Computed design of a nanobody against the SecDF P1 head subdomain

Our target was the SecDF P1 head subdomain domain-containing protein from Candidimonas, shown here as a stretch that may be one domain of the full protein. SecDF proteins help bacteria export other proteins across the membrane.

The target sequence was: MATIVEFRLAQAQPANNLMPLPIGKRLFYYFPVPVLTGADLDWAVPRKTGQGQPFVHIKFNQKGAQRLAELTQRNKGRWLLITVNGNLEAGPRIGDPIDNGIIDMATNTDSEAARFAGELNGSVHRETSLR

The binder was a nanobody of 124 residues, numbered here straight along the chain rather than by an antibody scheme.

The starting design was: QVQLQESGGGLVQAGGSLRLSCAASGRTSSDSSMGWFRQAPGKEREFVATVGGDDGRTVYADFVKGRFTLSRDNAKNMVYLQMNSLKPEDTAVYYCGAYDAEGGDDIRVRSTYWGQGTQVTVSS

Modelled complex:
């Protein structure tokens, strides 16, 4: 089964052409066209911080890293929603611009980090095989 | 484990009405943002309506505002979607569902809940 990973910008304020999405107790509004896909990824690995916080270390390929740098420069304060096969998995908030092609996305458990990393890696393989 | 069951779909003429129901069983929470989504063939699942989060406010997608009314009965763990003035473009599988997430700046999804969906078909 092909794994489809998509990245979309979101914000807390409504605007024309943004789609509402309730997440937990909060309401977000996302841009429906993805800004990045699995084709922009290189690999992902689960890791922990020194304090034991699990996260996924996501590495973008060269083209994806360039796109990530551009979008994070223009979108500080927005979220980057990450869906796998159309289901929301994560949404890191955009702070400082990312110019090293790496997103570290905190997760709630080690198992979630491992599962999410596996899904992200699966999208890299699947997208290159569409030819 | 939460299970969601949609019902009330069917075939209806344009201009008609349907009432969808979503029953939740298992673990329930009055603080969960339960909502309705829909997916037509070849299209992405899109948001329809939610009775939202911590303030209980109802939010509708722009395309359904004024025609649909969402309500919730927390004592019965039910969410309803009254759909009036139906149009052929409302034809889709309708899902009830929710994303449960940790608080904080980053969004960290804990659980995702979807029902099996209920087909709504609006004939012209």

Every structure and every outcome in this talk came from a structure prediction model, not from a measurement, and real binding may look different.

In the starting model, the long third loop (CDR3) did most of the work. Its Ile107 sat among target residues Ile23, Phe28, Trp79 and Gly91, and its backbone paired with that of Gly91. Tyr99 lay against target Leu21, Ile23 and Leu88, and Val109 covered target Leu88 and Glu89. Asp105 and Asp106 worked near target Arg93. On the other side, Asp31 in CDR1 formed a salt bridge with target Lys25, while Ser33, Thr50 and framework residues Phe37 and Phe47 lined up along the target's Pro20-Leu21-Pro22 stretch. Each design below was compared with the best one so far, which I'll call the running best.

We began with three swaps together. The binder bearing Asp31→Glu + Tyr99→Leu + Gly104→Ile was predicted to underperform the running best, so all three were dropped. Glu31 still touched target Lys25, but the salt bridge was gone. Leu99 kept target Ile23 and Leu88 but lost Leu21, along with the hydrogen bond from the Tyr side chain to the backbone of Leu88. Ile104 gained a backbone hydrogen bond to target Arg26. The lost contacts may have outweighed that gain, though we can't say which swap mattered.

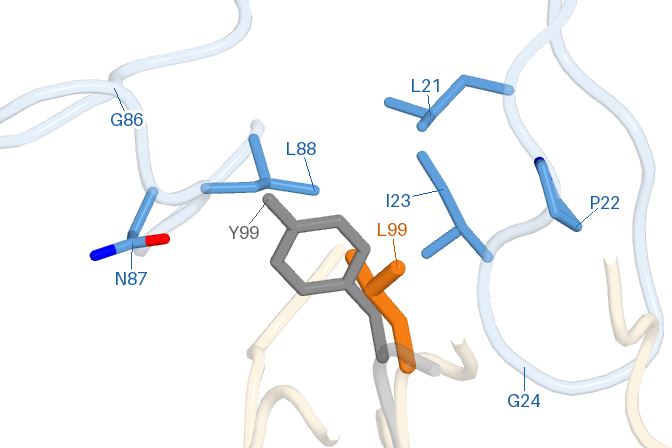
Close-up of Tyr99→Leu near target Leu21, Ile23 and Leu88, with the old side chain in gray, the new one in orange and the target's residues in blue. Here and below, any dashes link polar atoms that lie close in one sampled model; the discussion ignores those that don't recur across predictions.

Next came Gly53→Gln + Asp105→Ser + Thr112→Ile, a trio that appeared strongly detrimental to predicted binding. The running best stayed put. Asp105 had paired its negative charge with target Arg93; Ser105 kept only the backbone hydrogen bond to target Trp79. Ile112 gained contact with target Asn87 and Leu88, and Gln53 found no steady partner. Losing a charge pair is a plausible part of the drop, but Asp31 also let go of target Lys25, and the three swaps were never separated.

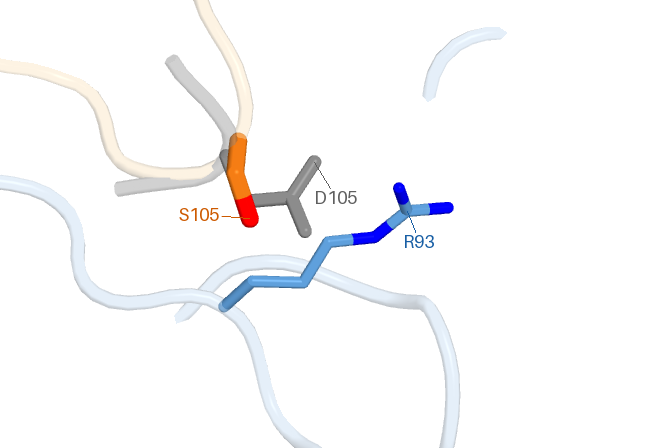
Close-up of Asp105→Ser near target Arg93.

Then a single, small change in CDR3. The Gly104→Ser variant looked like neither a better nor a worse binder than the running best in the predictions, and we did not carry it forward. Gly104 had no steady contact with the target, and Ser104 only grazed target Arg26. A small side chain at the edge of the contact probably had little to act on.

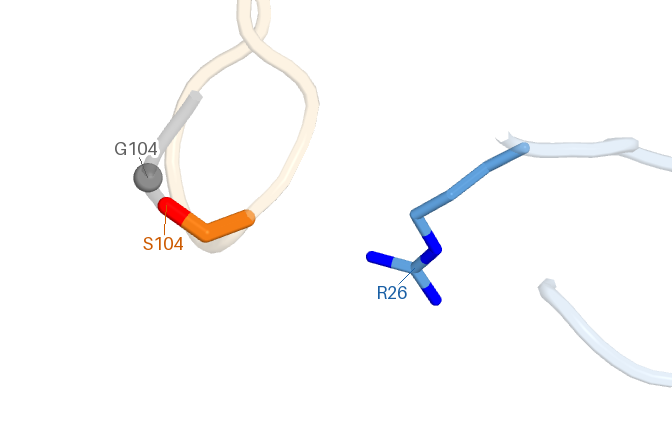
Close-up of Gly104→Ser near target Arg26.

The next trio reached into the middle of the interface. The binder bearing Asp31→Thr + Ala101→Pro + Ile107→Glu was predicted to underperform the running best by a wide margin, and it was set aside. The model gave no trustworthy placement for this variant, so its new contacts can't be read. What we know is that Ile107 had been surrounded by target Ile23, Phe28 and Trp79. A negative charge suits such greasy company poorly, which may account for some of the loss.

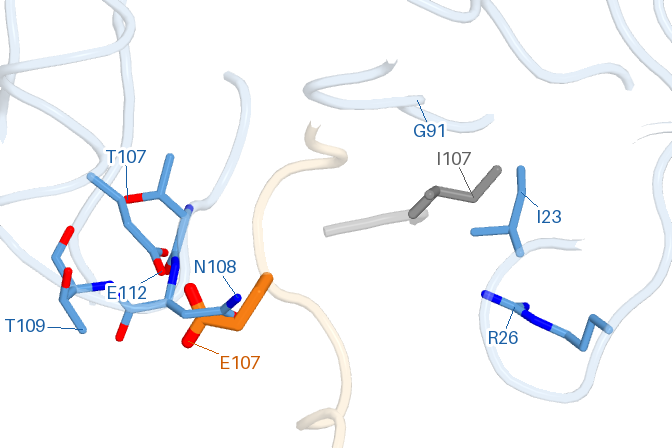
Close-up of Ile107→Glu, with the variant laid onto the earlier design's pose, near target Ile23, Arg26 and Gly91.

Position 107 came up again, with company. Val59→Trp + Ile107→Phe + Val109→Asn appeared strongly detrimental to predicted binding, so the running best was unchanged. Again the binding pose was too uncertain to interpret. Before the swaps, Val59 touched target Pro20, Ile107 filled its hydrophobic site, and Val109 lay on target Leu88 and Glu89. One possibility is that the larger Phe ring did not fit where Ile had been, but any of the three could be responsible.

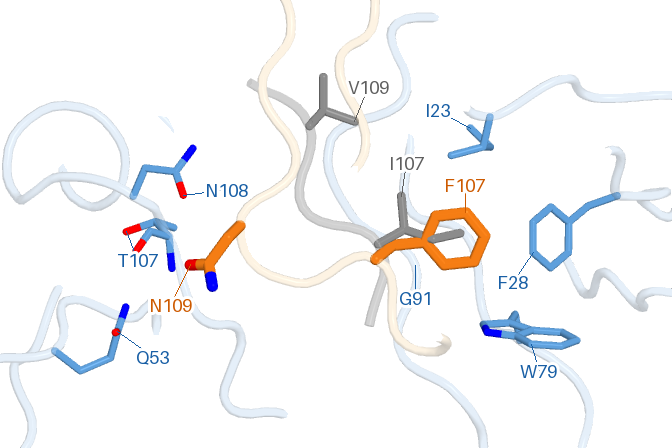
Close-up of Ile107→Phe and Val109→Asn near target Ile23, Phe28, Trp79 and Gly91.

Now a swap that kept the charge and only lengthened the side chain. The Asp54→Glu variant looked like a far worse binder than the running best, by prediction, and was not kept. That is surprising at first, because Glu54 in CDR2 gained a salt bridge with target Lys25, where Asp54 had only touched it. Meanwhile, Tyr99 lost its hydrogen bonds to target Gly24 and Leu88. The extra length may have disturbed the fit elsewhere.

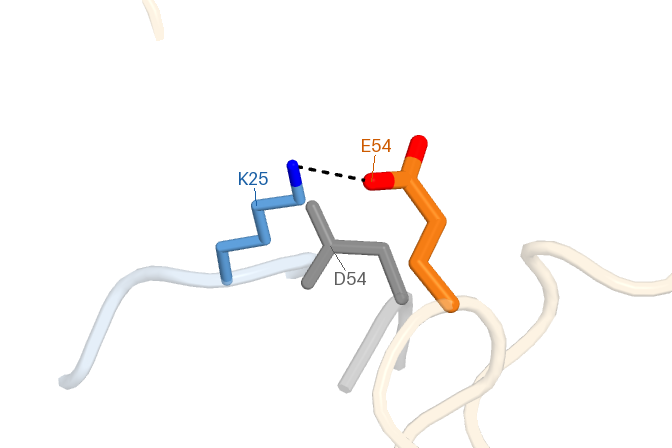
Close-up of Asp54→Glu near target Lys25, with the old binder laid onto the new pose.

Staying in CDR2, we moved to residue 57. The binder bearing Arg57→Ile was predicted to underperform the running best by a wide margin, and Arg57 was retained. Arg57 had made only slight contact with target Leu27 and Tyr29, and Ile57 made equally slight contact with Pro22 and Leu27. The whole pose shifted, however, and Asp31 and Asp54 both came away from target Lys25. Those contacts don't fully explain so large a drop.

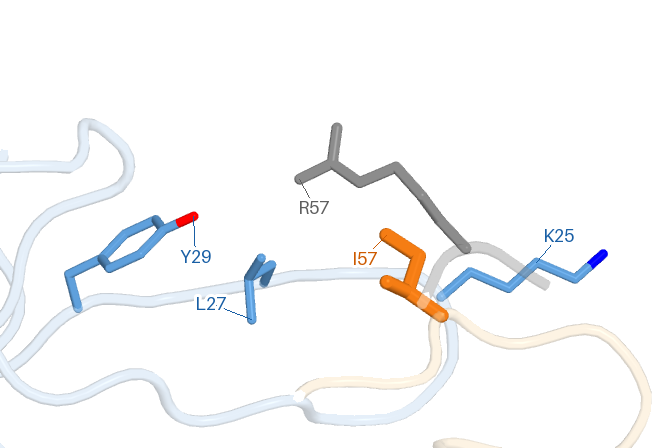
Close-up of Arg57→Ile near target Lys25, Leu27 and Tyr29.

Next door, a glycine gave way to an aromatic residue. Gly52→Phe appeared beneficial to predicted binding, and Phe52 was carried forward in a new running best. Gly52 had no steady contact with the target. Phe52 reached target Pro22, Lys25, Arg26 and Leu27, and its large, greasy ring probably helped by covering surface that the glycine had left open.

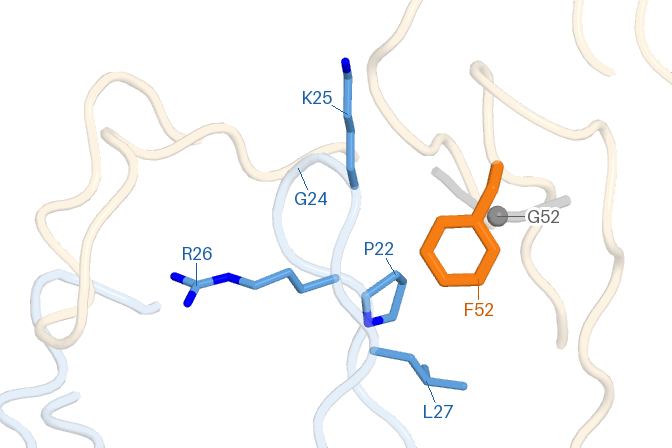
Close-up of Gly52→Phe near target Pro22, Lys25, Arg26 and Leu27.

We then tried an aromatic residue in CDR3. The Asp106→Phe variant looked like a far worse binder than the running best in the model, so Asp106 remained. Its side chain had hydrogen-bonded to the backbone of target Arg93 while resting on Pro92. Phe106 touched target Pro92 and Met105 but could not make that hydrogen bond. Losing a polar partner is a reasonable explanation, though Tyr99 also lost its hydrogen bonds to target Gly24 and Leu88.

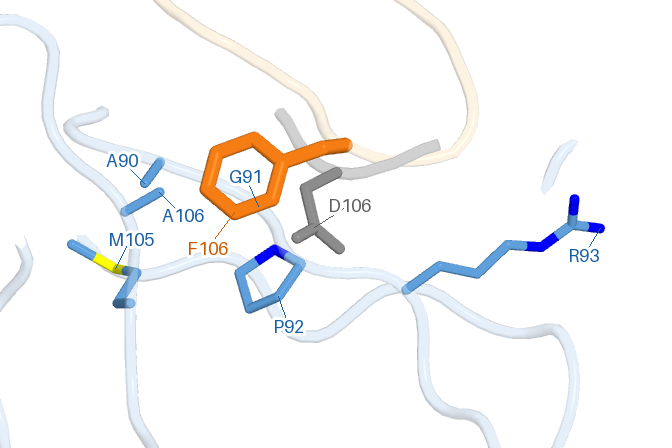
Close-up of Asp106→Phe near target Pro92, Arg93 and Met105.

Back to position 99, this time alone. The binder bearing Tyr99→Ile was predicted to outperform the running best, and Ile99 joined Phe52 in the design we carried on. Ile99 gave up the side-chain hydrogen bond to the backbone of target Leu88, yet it still touched Leu21, Ile23 and Leu88 and kept its backbone pairing with Gly24. A compact hydrophobic side chain seems to suit this greasy patch.

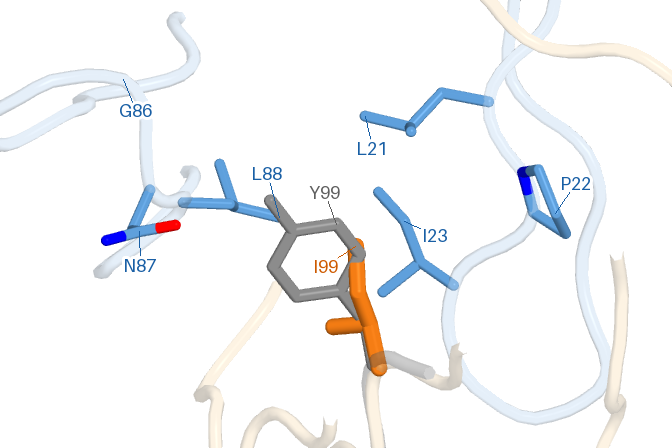
Close-up of Tyr99→Ile near target Leu21, Ile23 and Leu88.

Three swaps followed as a set. Gly53→Ile + Asp100→Glu + Gly103→Phe appeared beneficial to predicted binding, and all three were carried forward. Neither Ile53 nor Glu100 made steady contact with the target. Phe103 did, touching target Ile23, Gly24, Arg26 and Phe28 where glycine had touched nothing. That added hydrophobic contact may be the source of the gain, but no variant isolated it. The improvement came even though Asp105 lost its salt bridge with target Arg93.

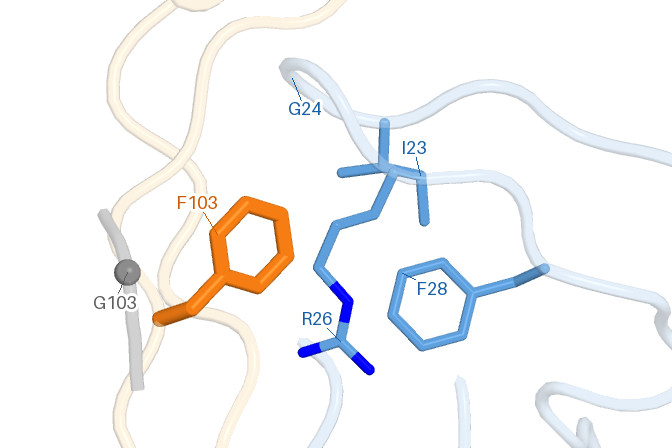
Close-up of Gly103→Phe near target Ile23, Gly24, Arg26 and Phe28.

Next we cut a side chain away. The Val109→Gly variant looked like a far worse binder than the running best, as modelled, and Val109 stayed. Gly109 formed a backbone pairing with target Glu89 but lost the side-chain contact with Leu88 and Glu89. Asp31 also released target Lys25. Losing hydrophobic cover probably hurt.

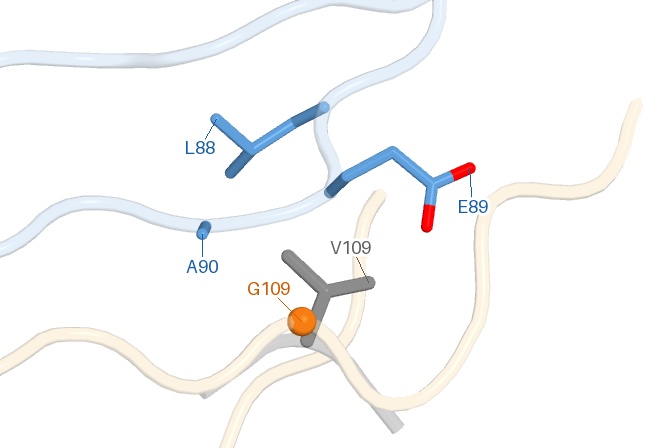
Close-up of Val109→Gly near target Leu88 and Glu89.

Another trio spanned two loops. The binder bearing Phe52→Leu + Val59→Ser + Arg108→Tyr was predicted to underperform the running best, and none of it was kept. Phe52 had covered target Pro22, Lys25 and Arg26; Leu52 touched only Leu27. Ser59 made weaker contact with Leu27 than Val59 had, while Tyr108 rested on target Met105 and Ala106. Reduced hydrophobic cover from CDR2 may be to blame, but the swaps were not separated.

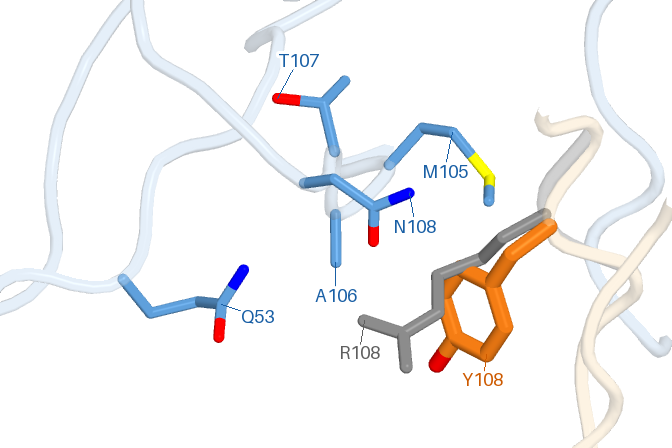
Close-up of Arg108→Tyr near target Met105, Ala106 and Thr107.

Then Asp31→Tyr + Asp54→Trp + Ile107→Met appeared strongly detrimental to predicted binding, leaving the running best in place. Tyr31 had no steady contact, and both aspartates' salt bridges with target Lys25 were gone, although Trp54 still touched it. Met107 kept all of Ile107's contacts and added target Leu81. Losing negative charge beside a lysine may have contributed, but the contacts don't settle which swap did the damage.

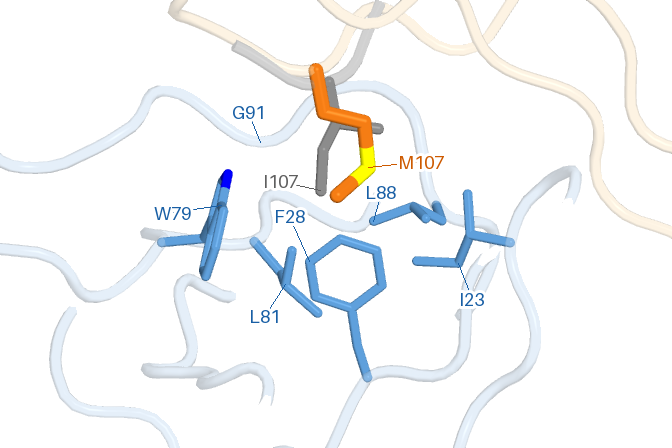
Close-up of Ile107→Met near target Ile23, Phe28, Trp79 and Leu81.

Residue 108 was next, on its own. The Arg108→Ile variant looked like neither a better nor a worse binder than the running best in the predictions, so Arg108 stayed. Arg108 had touched target Ala106 and Thr107; Ile108 kept only Thr107. This edge of the interface probably contributes little.

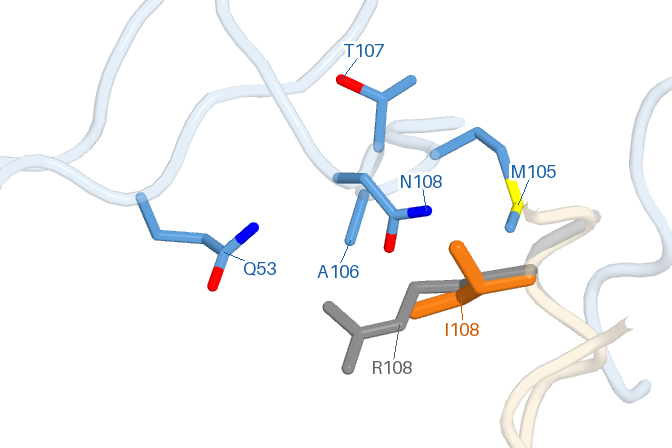
Close-up of Arg108→Ile near target Ala106 and Thr107.

We asked the same position for a polar residue. The binder bearing Arg108→Asn was predicted to perform like the running best, and again we kept Arg108. Asn108 made only faint contact with target Met105. Losing most of the contact here without a predicted penalty again suggests a tolerant site.

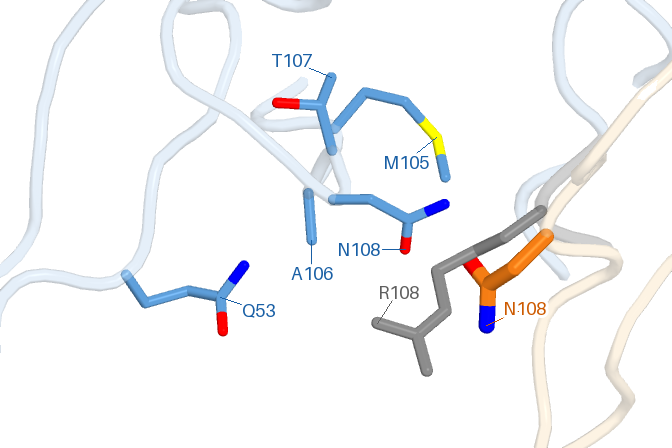
Close-up of Arg108→Asn near target Met105, Ala106 and Thr107.

One swap from the earlier trio was then tested alone. Asp31→Tyr appeared inconsequential for predicted binding, and Asp31 was retained. Tyr31 lost the salt bridge and the backbone pairing with target Lys25, while neighboring Ser32 moved into contact with Gly24 and Lys25. That new contact may have made up for the loss. It also suggests that Asp31→Tyr alone did not sink the trio.

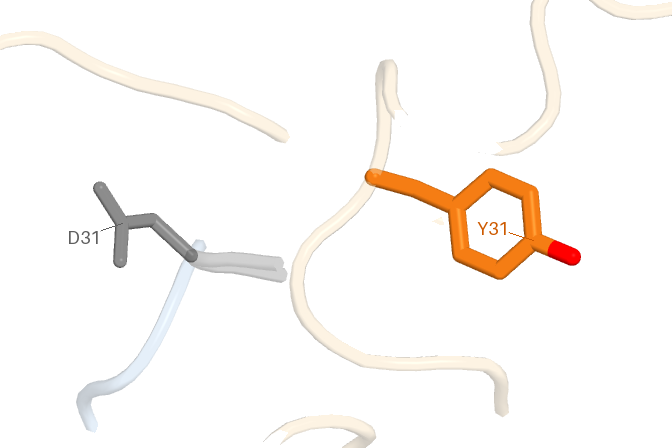
Close-up of Asp31→Tyr, with the old binder laid onto the new pose and no target residue close enough to be drawn.

Finally, we returned to the center of CDR3. The Ile107→Leu variant looked like a far worse binder than the running best, by prediction, and Ile107 stayed. Leu107 kept target Ile23, Phe28 and Gly91, including the backbone pairing, but exchanged Trp79 for Ala90. Leucine is as greasy as isoleucine, so the difference in shape may be what counted.

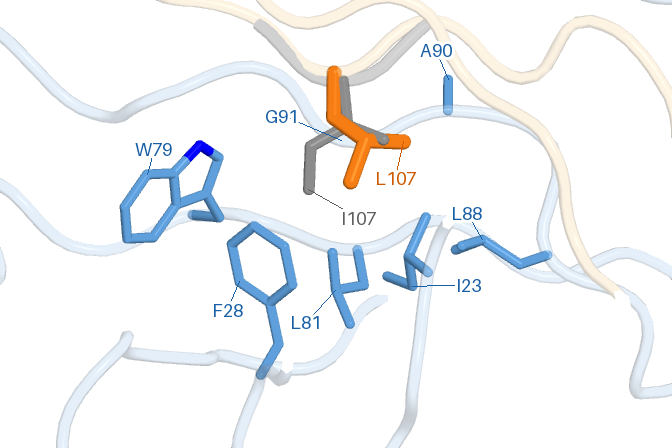
Close-up of Ile107→Leu near target Ile23, Phe28, Trp79 and Ala90.

The overall best was therefore the design carrying Gly52→Phe, Gly53→Ile, Tyr99→Ile, Asp100→Glu and Gly103→Phe, predicted to be far better than the start.

Its sequence was: QVQLQESGGGLVQAGGSLRLSCAASGRTSSDSSMGWFRQAPGKEREFVATVFIDDGRTVYADFVKGRFTLSRDNAKNMVYLQMNSLKPEDTAVYYCGAIEAEFGDDIRVRSTYWGQGTQVTVSS

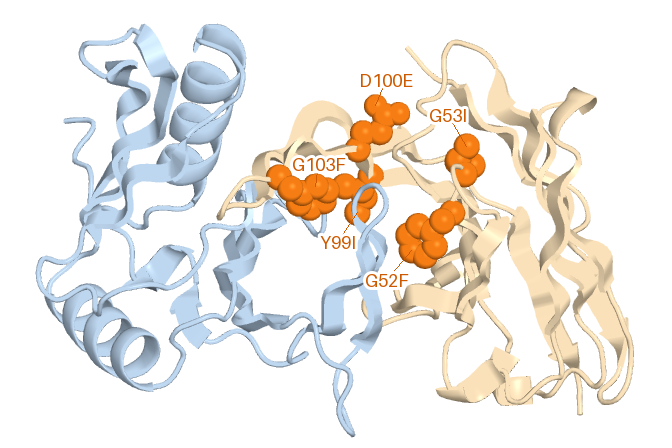
The whole final complex, with the target in pale blue, the binder in pale orange and the side chains that differ from the start as orange spheres.

So what does this target want from a binder? The predictions favor a hydrophobic CDR3 core. Position 107 favored isoleucine: leucine alone was far worse, and designs with Glu, Phe or Met there also fell, though alongside other swaps. Position 99 favored Ile over Tyr, while Leu was tried only in company. Position 109 needed more than glycine, and valine served it well. Phenylalanine at 52 helped by covering target Pro22 and the Lys25-Arg26 stretch, and Phe103 probably helped beside target Ile23 and Phe28.

Charge and polarity mattered more selectively. Asp106 was favored over Phe near the backbone of target Arg93, and Asp54 over the longer Glu near Lys25. Arg57 was worth keeping, for reasons the contacts leave unclear. Positions 31 and 108 tolerated the single swaps we tried, and Ser was neutral at 104. The salt bridge from Asp105 to target Arg93 was not essential, since the best design did without it. On these predictions, the things to avoid are reshaping residue 107, stripping the side chain from 109, and assuming that a new salt bridge or a larger ring will always help.